How does a binder grip a surface that is part exposed backbone, part hydrophobic side chain and part charge? This site on an RNA 2',3'-cyclic phosphodiesterase from Bacilli has glycine-rich strands, neighbouring loops and a helix, and a polar group buried against any of them needs a partner to replace the water it loses. The binder is a nanobody, and both chains are numbered sequentially, with no antibody numbering scheme.

Target: MSGAPHYFIGIHLPEELQNYFSKWQEALTNKLPYKQWYNKKDLHITLKFLGAMEEEKLDMLSESLLSAKNFSSFDIQLGGIGTFGNPTKPRVLWAGVQKNDRLEELHHLVEQRAAQLGFPKENRIYRPHITLAKRWKAHPQEDYTDSLTNIQKQYTETKIMHVGEVIVFQIHPGRKQKYEPVKTYVLRKVSNS

Starting nanobody: QVQLVESGGGSVQAGGSLRLSCAASGVDSSNVQLGWFRQAPGKQREFVAAIDLLGGEIYYADSVKGRFTITRDNAKNTMYLQMDSLKPEDTAVYYCNAQVLKGGIPTEYYWGQGTQVTVSS

Computed backbone of the complex, before any changes:
């Protein structure tokens, strides 16, 4: 029997922002030695990683998340370049997500619903971001701190994104486009938001 | 305004210990990543150690692993570098570095003025 599928809950980027950030990826792929640059259609903001689960638990979670439909849609600001990991060869390169109280509330809702079904609570502070690339290539040396500083100074423009959906994604590790929406929750539309 | 103040440098015999401090002011500890770099005379600056936001992940250069320990006091927004089993090749000016995120967006990098560490054989 094959292993159970893996899932996460997240926010999908609309096509115009996928195209916008893919231009960042294209400009940076020759400057930074990452093994994996995300397919632009896989760009997203993670709300919670769920890991492997059986179909019955996915069904229970999907029903629990129906309450997201009562959450009002909202806008967020995206932009800036940051990293996670060793500052000279960081594991992850990301585009920033500006702090937003509504996004934090949505994250809290998702955490609460998952915790009620026994998913582990996340103890670390939520750091929303859009992963652009990961898995630094092994090199005999190279300190990229100055290059990364210069890149961060160049990539300061921000964009507004409307958050109108929460999606449960299935992860397909062997595919070019790895993330498949398996359940979508449309947030409540606000006429003057 | 963000400011970085290093302290704790000095002279010590090989095998000895020193503790460096870097106090960061003007920034919320949840939005700053801190690190130590060093530069010996005539050499390029090299990475020593770093600690991520709120002290979650820690990174060391291979040359200092097992001898140096980085820690962070989030309440004081201060980073420490405990340097044990010091060697003459550890002699350098040690610089504190900060990456500041504002509202989740990286905005600024800062460097301290440096503190001299000298290790005699």
């Amino acid at each position: 029997m094959s292993g159970a599928p893996h899932y996460f809950i997240g926010i999908h980027l609309p096509e115009e922002l996928q195209n916008y950030f893919s231009k960042w990826q294209e400009a940076l792929t020759n400057k930074l030695p990452y093994k994996q640059w995300y397919n632009k259609k896989d760009l997203h903001i993670t709300l919670k990683f769920l890991g492997a689960m059986e179909e019955e638990k996915l069904d229970m979670l999907s029903e629990s998340l129906l309450s997201a439909k009562n959450f009002s849609s909202f806008d967020i600001q995206l932009g800036g370049i940051g990293t996670f990991g060793n500052p000279t060869k960081p594991r992850v390169l990301w585009a920033g997500v500006q702090k937003n109280d509504r996004l934090e509330e949505l994250h809290h809702l998702v955490e609460q619903r998952a915790a009620q079904l026994g998913f582990p609570k996340e103890n670390r502070i939520y750091r929303p971001h859009i992963t652009l690339a990961k898995r630094w290539k092994a090199h005999p040396q190279e300190d990229y701190t100055d290059s990364l500083t210069n890149i961060q100074k160049q990539y300061t423009e921000t964009k507004i994104m409307h958050v109108g959906e929460v999606i449960v994604f299935q992860i397909h590790p062997g595919r070019k486009q790895k993330y498949e929406p398996v359940k979508t929750y449309v947030l409540r539309k606000v006429s003057n938001s | 305004q963000v400011q970085l103040v290093e302290s704790g440098g000095g002279s010590v015999q090989a095998g000895g210990s020193l503790r460096l401090s870097c106090a960061a002011s003007g920034v919320d500890s949840s939005n700053v990543q801190l690190g130590w770099f060093r530069q010996a005379p005539g050499k390029q600056r090299e990475f020593v150690a770093a600690i991520d936001l709120l002290g979650g992940e820690i990174y060391y250069a291979d040359s200092v692993k097992g001898r140096f320990t980085i820690t962070r006091d989030n309440a004081k927004n201060t980073m420490y570098l405990q340097m044990d089993s010091l060697k003459p090749e550890d002699t350098a000016v040690y610089y504190c570095n900060a990456q500041v995120l504002k509202g989740g967006i990286p905005t600024e990098y800062y460097w301290g003025q440096g503190t001299q560490v000298t290790v005699s054989s």

All structures and binding outcomes here are computed, and none is measured. Mutations are always in the nanobody, and each mutant is made from and compared with the working design, the best so far.

Q: What is the predicted impact of I105->N on binding strength?

A: It decreases, so I105 stays. This CDR3 isoleucine rests against the target's G79 and Q98, whereas the asparagine mutant cannot be placed reliably on the target. A polar amide is probably a poor substitute for that hydrocarbon contact.

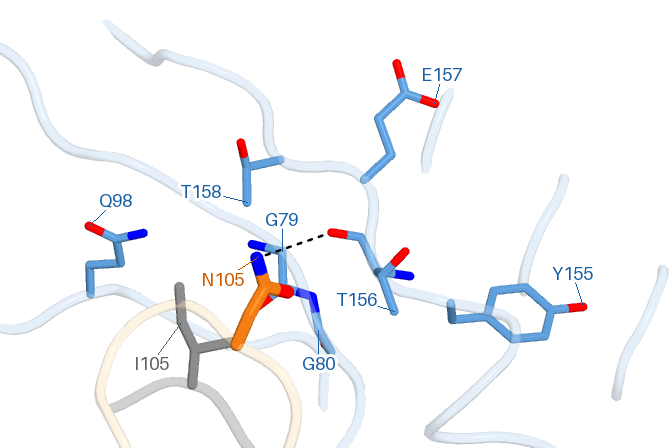
I105->N near target G79 and Q98, with the old side chain gray, the new one orange and target residues blue. Dashes in these pictures mark polar contacts in a single prediction; only those that persist from model to model count as bonds in the text.

Q: Would you keep the Y59->Q mutant or drop it?

A: Drop it; predicted binding suffers. The CDR2 tyrosine lies against G85 and N86 in a target loop. Glutamine yields no trustworthy pose, perhaps because it lacks the ring's broad, flat face.

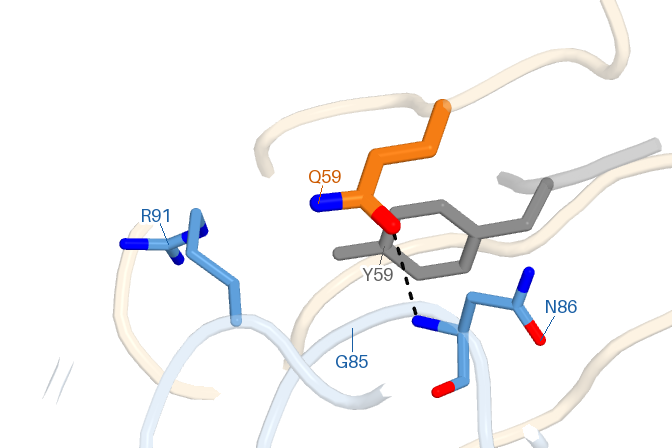
Y59->Q beside target G85, N86 and R91.

Q: G103->A would impair recognition of the target. True?

A: Not true; predicted recognition stays steady, and G103 remains. Either residue at this CDR3 position makes a backbone hydrogen bond with target K99. Alanine adds contact with target Q98, while the binder's P106 loses target G80.

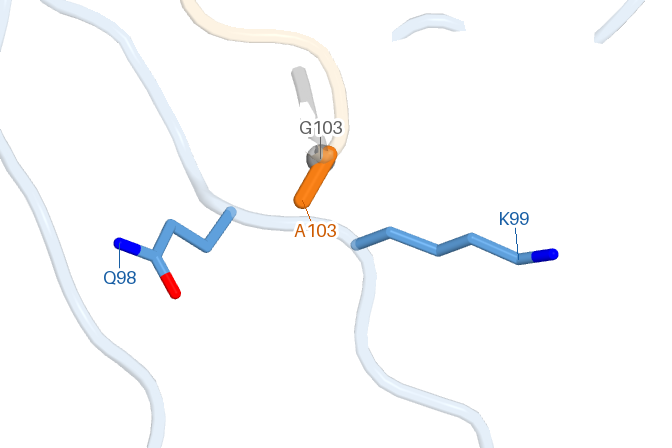
G103->A beside target Q98 and K99.

Q: In which direction does P106->S push predicted binding?

A: Upward, and this becomes the working design. The CDR3 proline contacts target G80, I81, G82 and W94, yet serine has no consistent partner, and binder F47 loses target N86. The contacts do not explain the gain, though removing proline may free the backbone to settle differently.

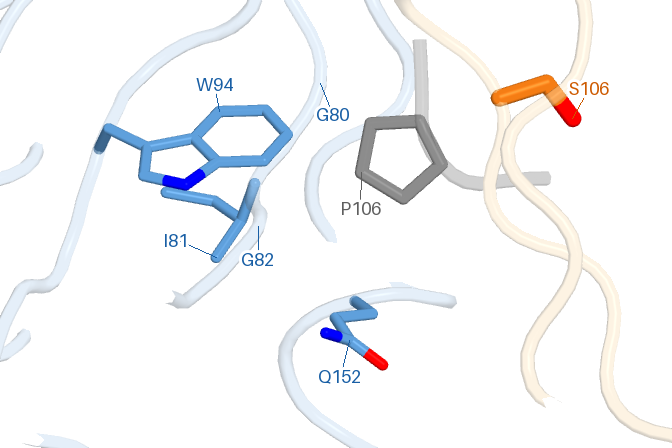
P106->S near target G80, I81, G82 and W94.

Q: Gain, loss or no change from Q33->E + Y109->I?

A: A large predicted loss, so neither is kept. Q33 in CDR1 grazes target G85 and P87, while Y109 in CDR3 lies against target T149 and Q152. The mutant has no dependable pose. It both adds a charge and removes a ring, and the blame cannot be divided.

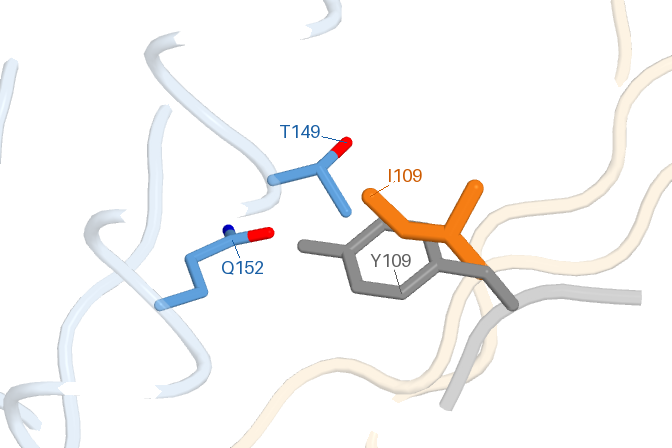
Y109->I, one of the paired mutations, beside target T149 and Q152.

Q: Would the Q33->N + I105->L mutant bind more weakly or more strongly than the working design?

A: More strongly, by prediction, and both carry forward. The shorter N33 only brushes target G85. Leucine keeps isoleucine's contacts with target V97 and Q98 and adds L78 and G79. Binder Q99 gains a hydrogen bond to target T83, and binder T107 gains one to target Q152 along with contact with W94. Leucine's shape may fit the strands better, but neither mutation can be credited alone.

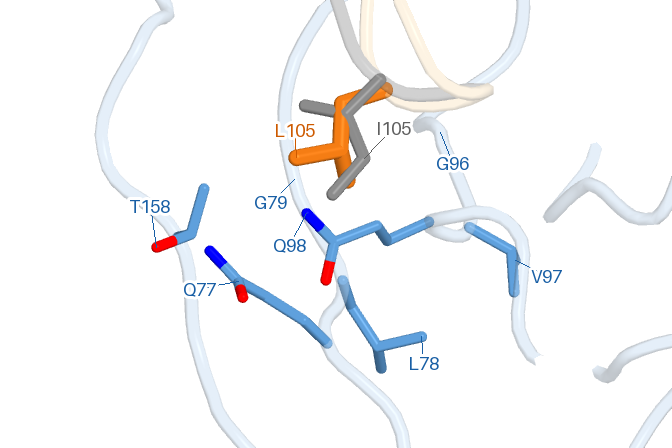
I105->L, one of the paired mutations, among target L78, G79, V97 and Q98.

Q: How does N31->D + S106->V affect predicted binding strength?

A: It is essentially unaffected, and neither is adopted. In CDR1, aspartate turns a hydrogen bond with target R127 into a salt bridge. Valine gives up the contact that S106 now makes with target G80, and the recently gained hydrogen bonds from binder Q99 and T107 disappear. Gains and losses may cancel.

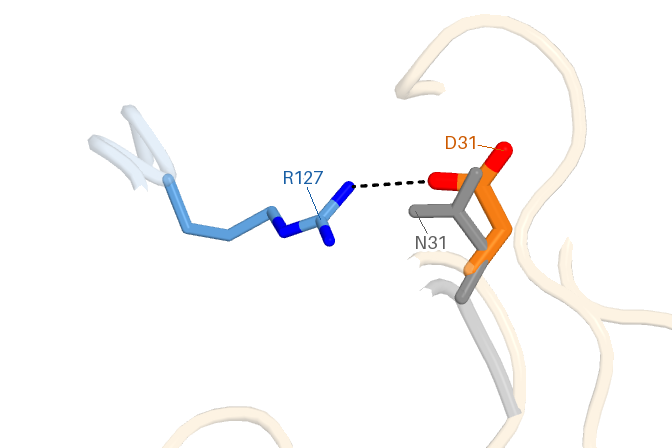
N31->D, one of the paired mutations, beside target R127.

Q: Keep or drop Y109->Q?

A: Either way; predicted binding doesn't shift, so Y109 stays. The ring's contact with target Q152 gives way to a hydrogen bond with T149 on the same helix, and binder L53 meets target R127. An aromatic ring seems dispensable here.

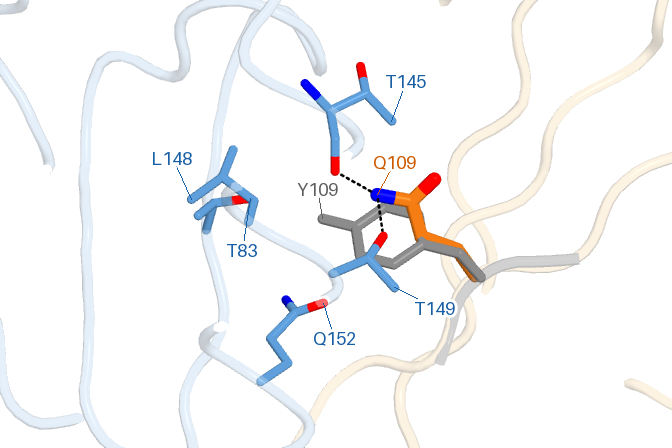
Y109->Q near target T149 and Q152.

Q: Is it true that A50->Q would impair recognition?

A: True; predicted recognition is badly impaired, and A50 stays. Both side chains at this CDR2 position touch target P87. With glutamine, binder F37 gains target T145, but binder Q99 loses its hydrogen bond to target T83, and binder T107 loses target W94 and a hydrogen bond to Q152. The extra bulk probably shifts the whole nanobody.

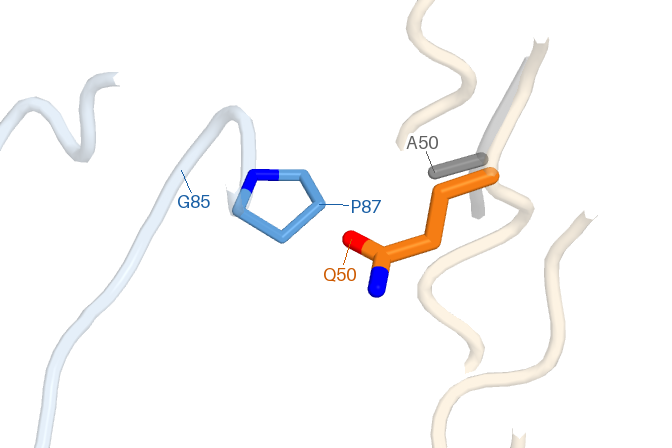
A50->Q beside target G85 and P87.

Q: Which way does N31->I move predicted binding?

A: Upward, giving a new working design. Isoleucine forfeits asparagine's hydrogen bond to target R127 and finds no lasting contact itself. Binder S30 also loses R127, and binder F47 loses target P87. However, binder N33 now hydrogen-bonds to the target's G85 backbone, and framework F37 and R45 engage target T145. The benefit appears indirect.

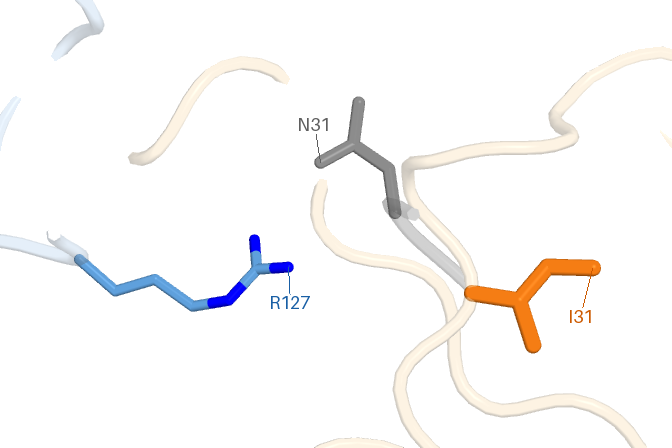
N31->I near target R127.

Q: Does T107->S bring a gain, a loss or no change?

A: A large predicted loss, so T107 stays. This CDR3 threonine hydrogen-bonds to target Q152 and the backbone of I81 and T83, and nestles against G82 and W94. Serine merely skims I81 and Q152, and new contacts elsewhere do not compensate. Threonine's methyl group probably both fills space and holds the hydroxyl in position.

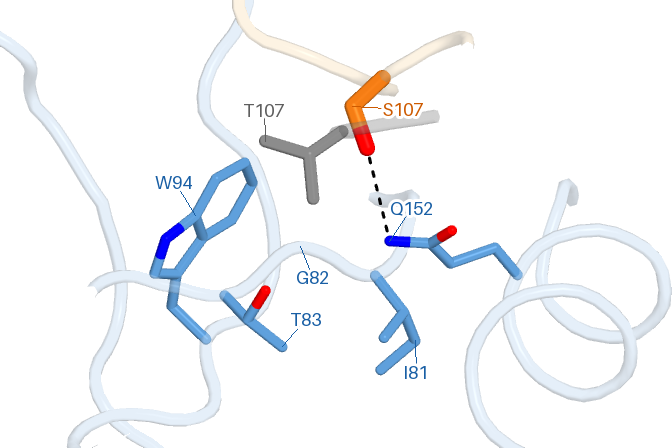
T107->S among target I81, G82, T83, W94 and Q152.

Q: Would the A50->V mutant bind more weakly than the working design, or more strongly?

A: Much more weakly, the prediction says, and it is discarded. Valine still touches target P87, but binder F37 and R45 lose target T145, and R45 loses a salt bridge to target D143. Since a nonpolar replacement also fares poorly, size is the likelier problem.

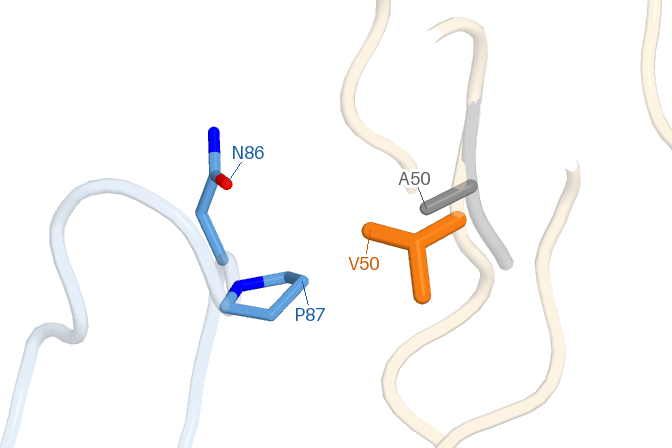
A50->V beside target N86 and P87.

Q: Identify the impact of L54->Y on predicted binding strength.

A: It increases, and Y54 joins the working design. The CDR2 leucine contacts target F84 and R127; tyrosine keeps both and reaches R124. An aromatic face plausibly suits this patch, since it can lie against phenylalanine and arginine alike. Binder V32 gains target R127, and binder N33 and F47 gain target P87, although binder Y59 loses a hydrogen bond to target N86.

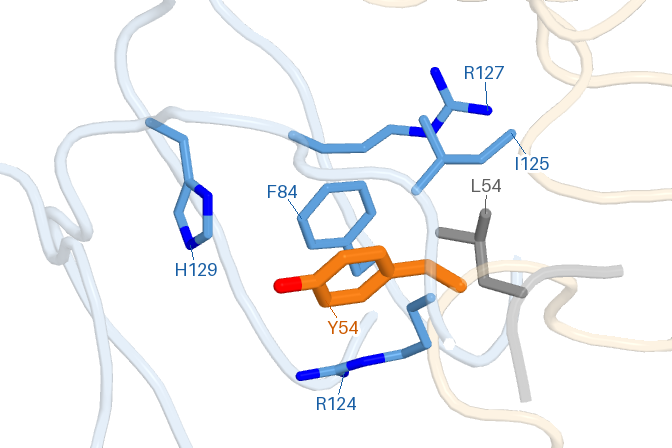
L54->Y among target F84, R124 and R127.

Q: Would you keep N33->F or drop it?

A: Drop it; predicted binding suffers greatly. Phenylalanine retains contact with target P87 but cannot replace asparagine's hydrogen bond to the G85 backbone. Binder A50 loses P87, and binder R45 loses its salt bridge to target D146, suggesting that the ring unseats the nanobody.

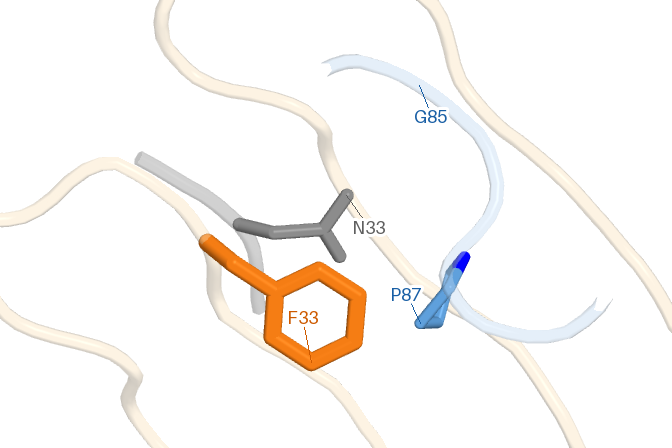
N33->F beside target G85 and P87.

Q: In the present working design, Y59->Q would impair recognition. True?

A: True, and severely so in the prediction; Y59 stays. Tyrosine covers target G85 and N86, whereas glutamine hardly reaches N86. Binder N33 loses target G85 and P87, and the salt bridge from binder R45 to target D146 breaks. The tyrosine seems to help seat other residues on this loop.

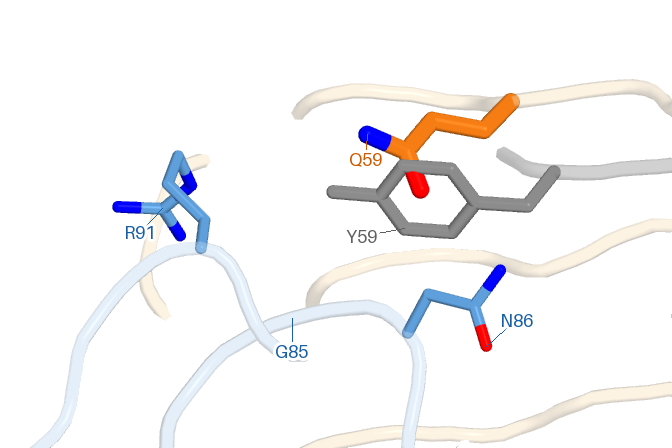
Y59->Q near target G85, N86 and R91.

Q: In which direction does A50->Y push predicted binding?

A: Sharply downward, so alanine remains. Tyrosine touches target P87 as alanine does, but binder N33 and F47 lose that proline, and binder D52 loses target G85. As with glutamine and valine, there appears to be too little room.

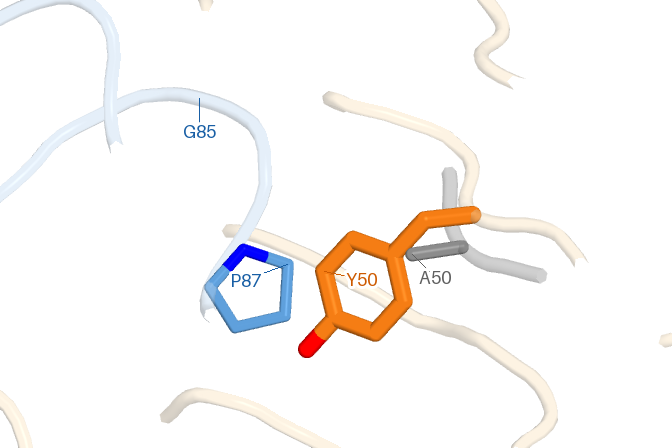
A50->Y beside target G85 and P87.

Q: Gain, loss or no change from N33->Y + Y59->F?

A: A large predicted loss, and both are set aside. Y33 touches target P87 without the hydrogen bond to G85, while F59 keeps target N86 but loses G85. Binder T107 also loses its backbone bond with target I81. The result for F33 makes Y33 a suspect, but the cost of removing Y59's hydroxyl is not isolated.

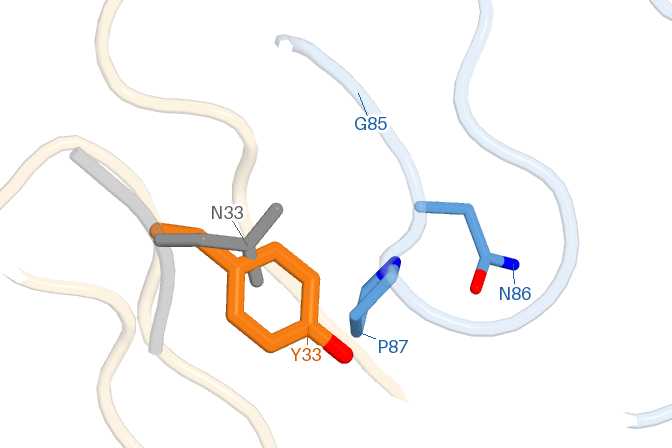
N33->Y, one of the paired mutations, beside target G85, N86 and P87.

Q: Would the Y109->K mutant bind more weakly or more strongly?

A: Probably neither; the predictions are roughly equal, and Y109 stays. By now the tyrosine contacts target P87 and T145 and hydrogen-bonds to the P87 backbone. Lysine keeps T145 and bonds to T149 instead, with mixed gains and losses elsewhere. Like glutamine, it may be long and polar enough to find another partner on the helix.

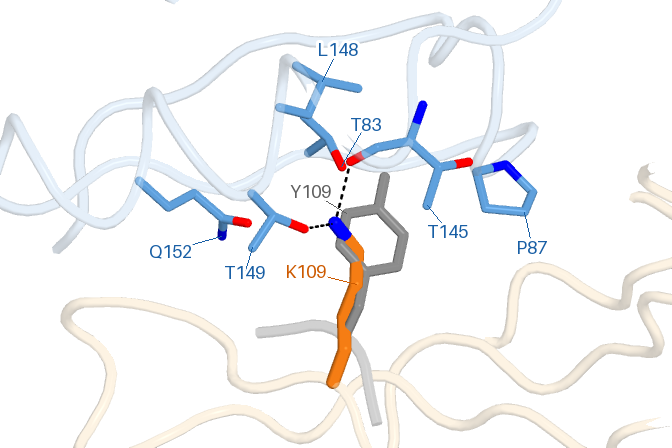
Y109->K near target P87, T145 and T149.

The best design carries N31->I + Q33->N + L54->Y + I105->L + P106->S. It is predicted to bind far better than the start, with a confidently modelled interface.

Final nanobody: QVQLVESGGGSVQAGGSLRLSCAASGVDSSIVNLGWFRQAPGKQREFVAAIDLYGGEIYYADSVKGRFTITRDNAKNTMYLQMDSLKPEDTAVYYCNAQVLKGGLSTEYYWGQGTQVTVSS

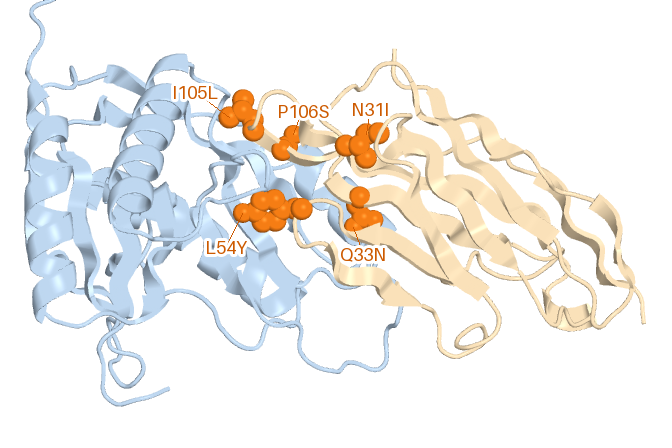
The final complex, with the target pale blue, the binder pale orange and side chains that differ from the start as orange spheres.

Along the target's strands, the predictions favor a CDR3 that makes backbone hydrogen bonds with target I81, V97 and K99. They favor a hydrophobic residue at binder position 105, with leucine in the best design, serine over proline at 106, and threonine at 107 against target G82, W94 and Q152.

Around the target's G85 to P87 loop, they favor a close fit: a small alanine at binder position 50, a compact hydrogen-bonding asparagine at 33 and tyrosine at 59. Tyrosine at 54 suits the target's F84, R124 and R127. Binder D52 and R45 supply salt bridges to target R91 and D146, though neither is tested by mutation. Isoleucine at 31 helps without steady contact, and 109 tolerates glutamine or lysine.

The predictions disfavor enlarging position 50, putting a ring at 33, or placing asparagine at 105 or glutamine at 59. They also disfavor trimming even a methyl group from T107.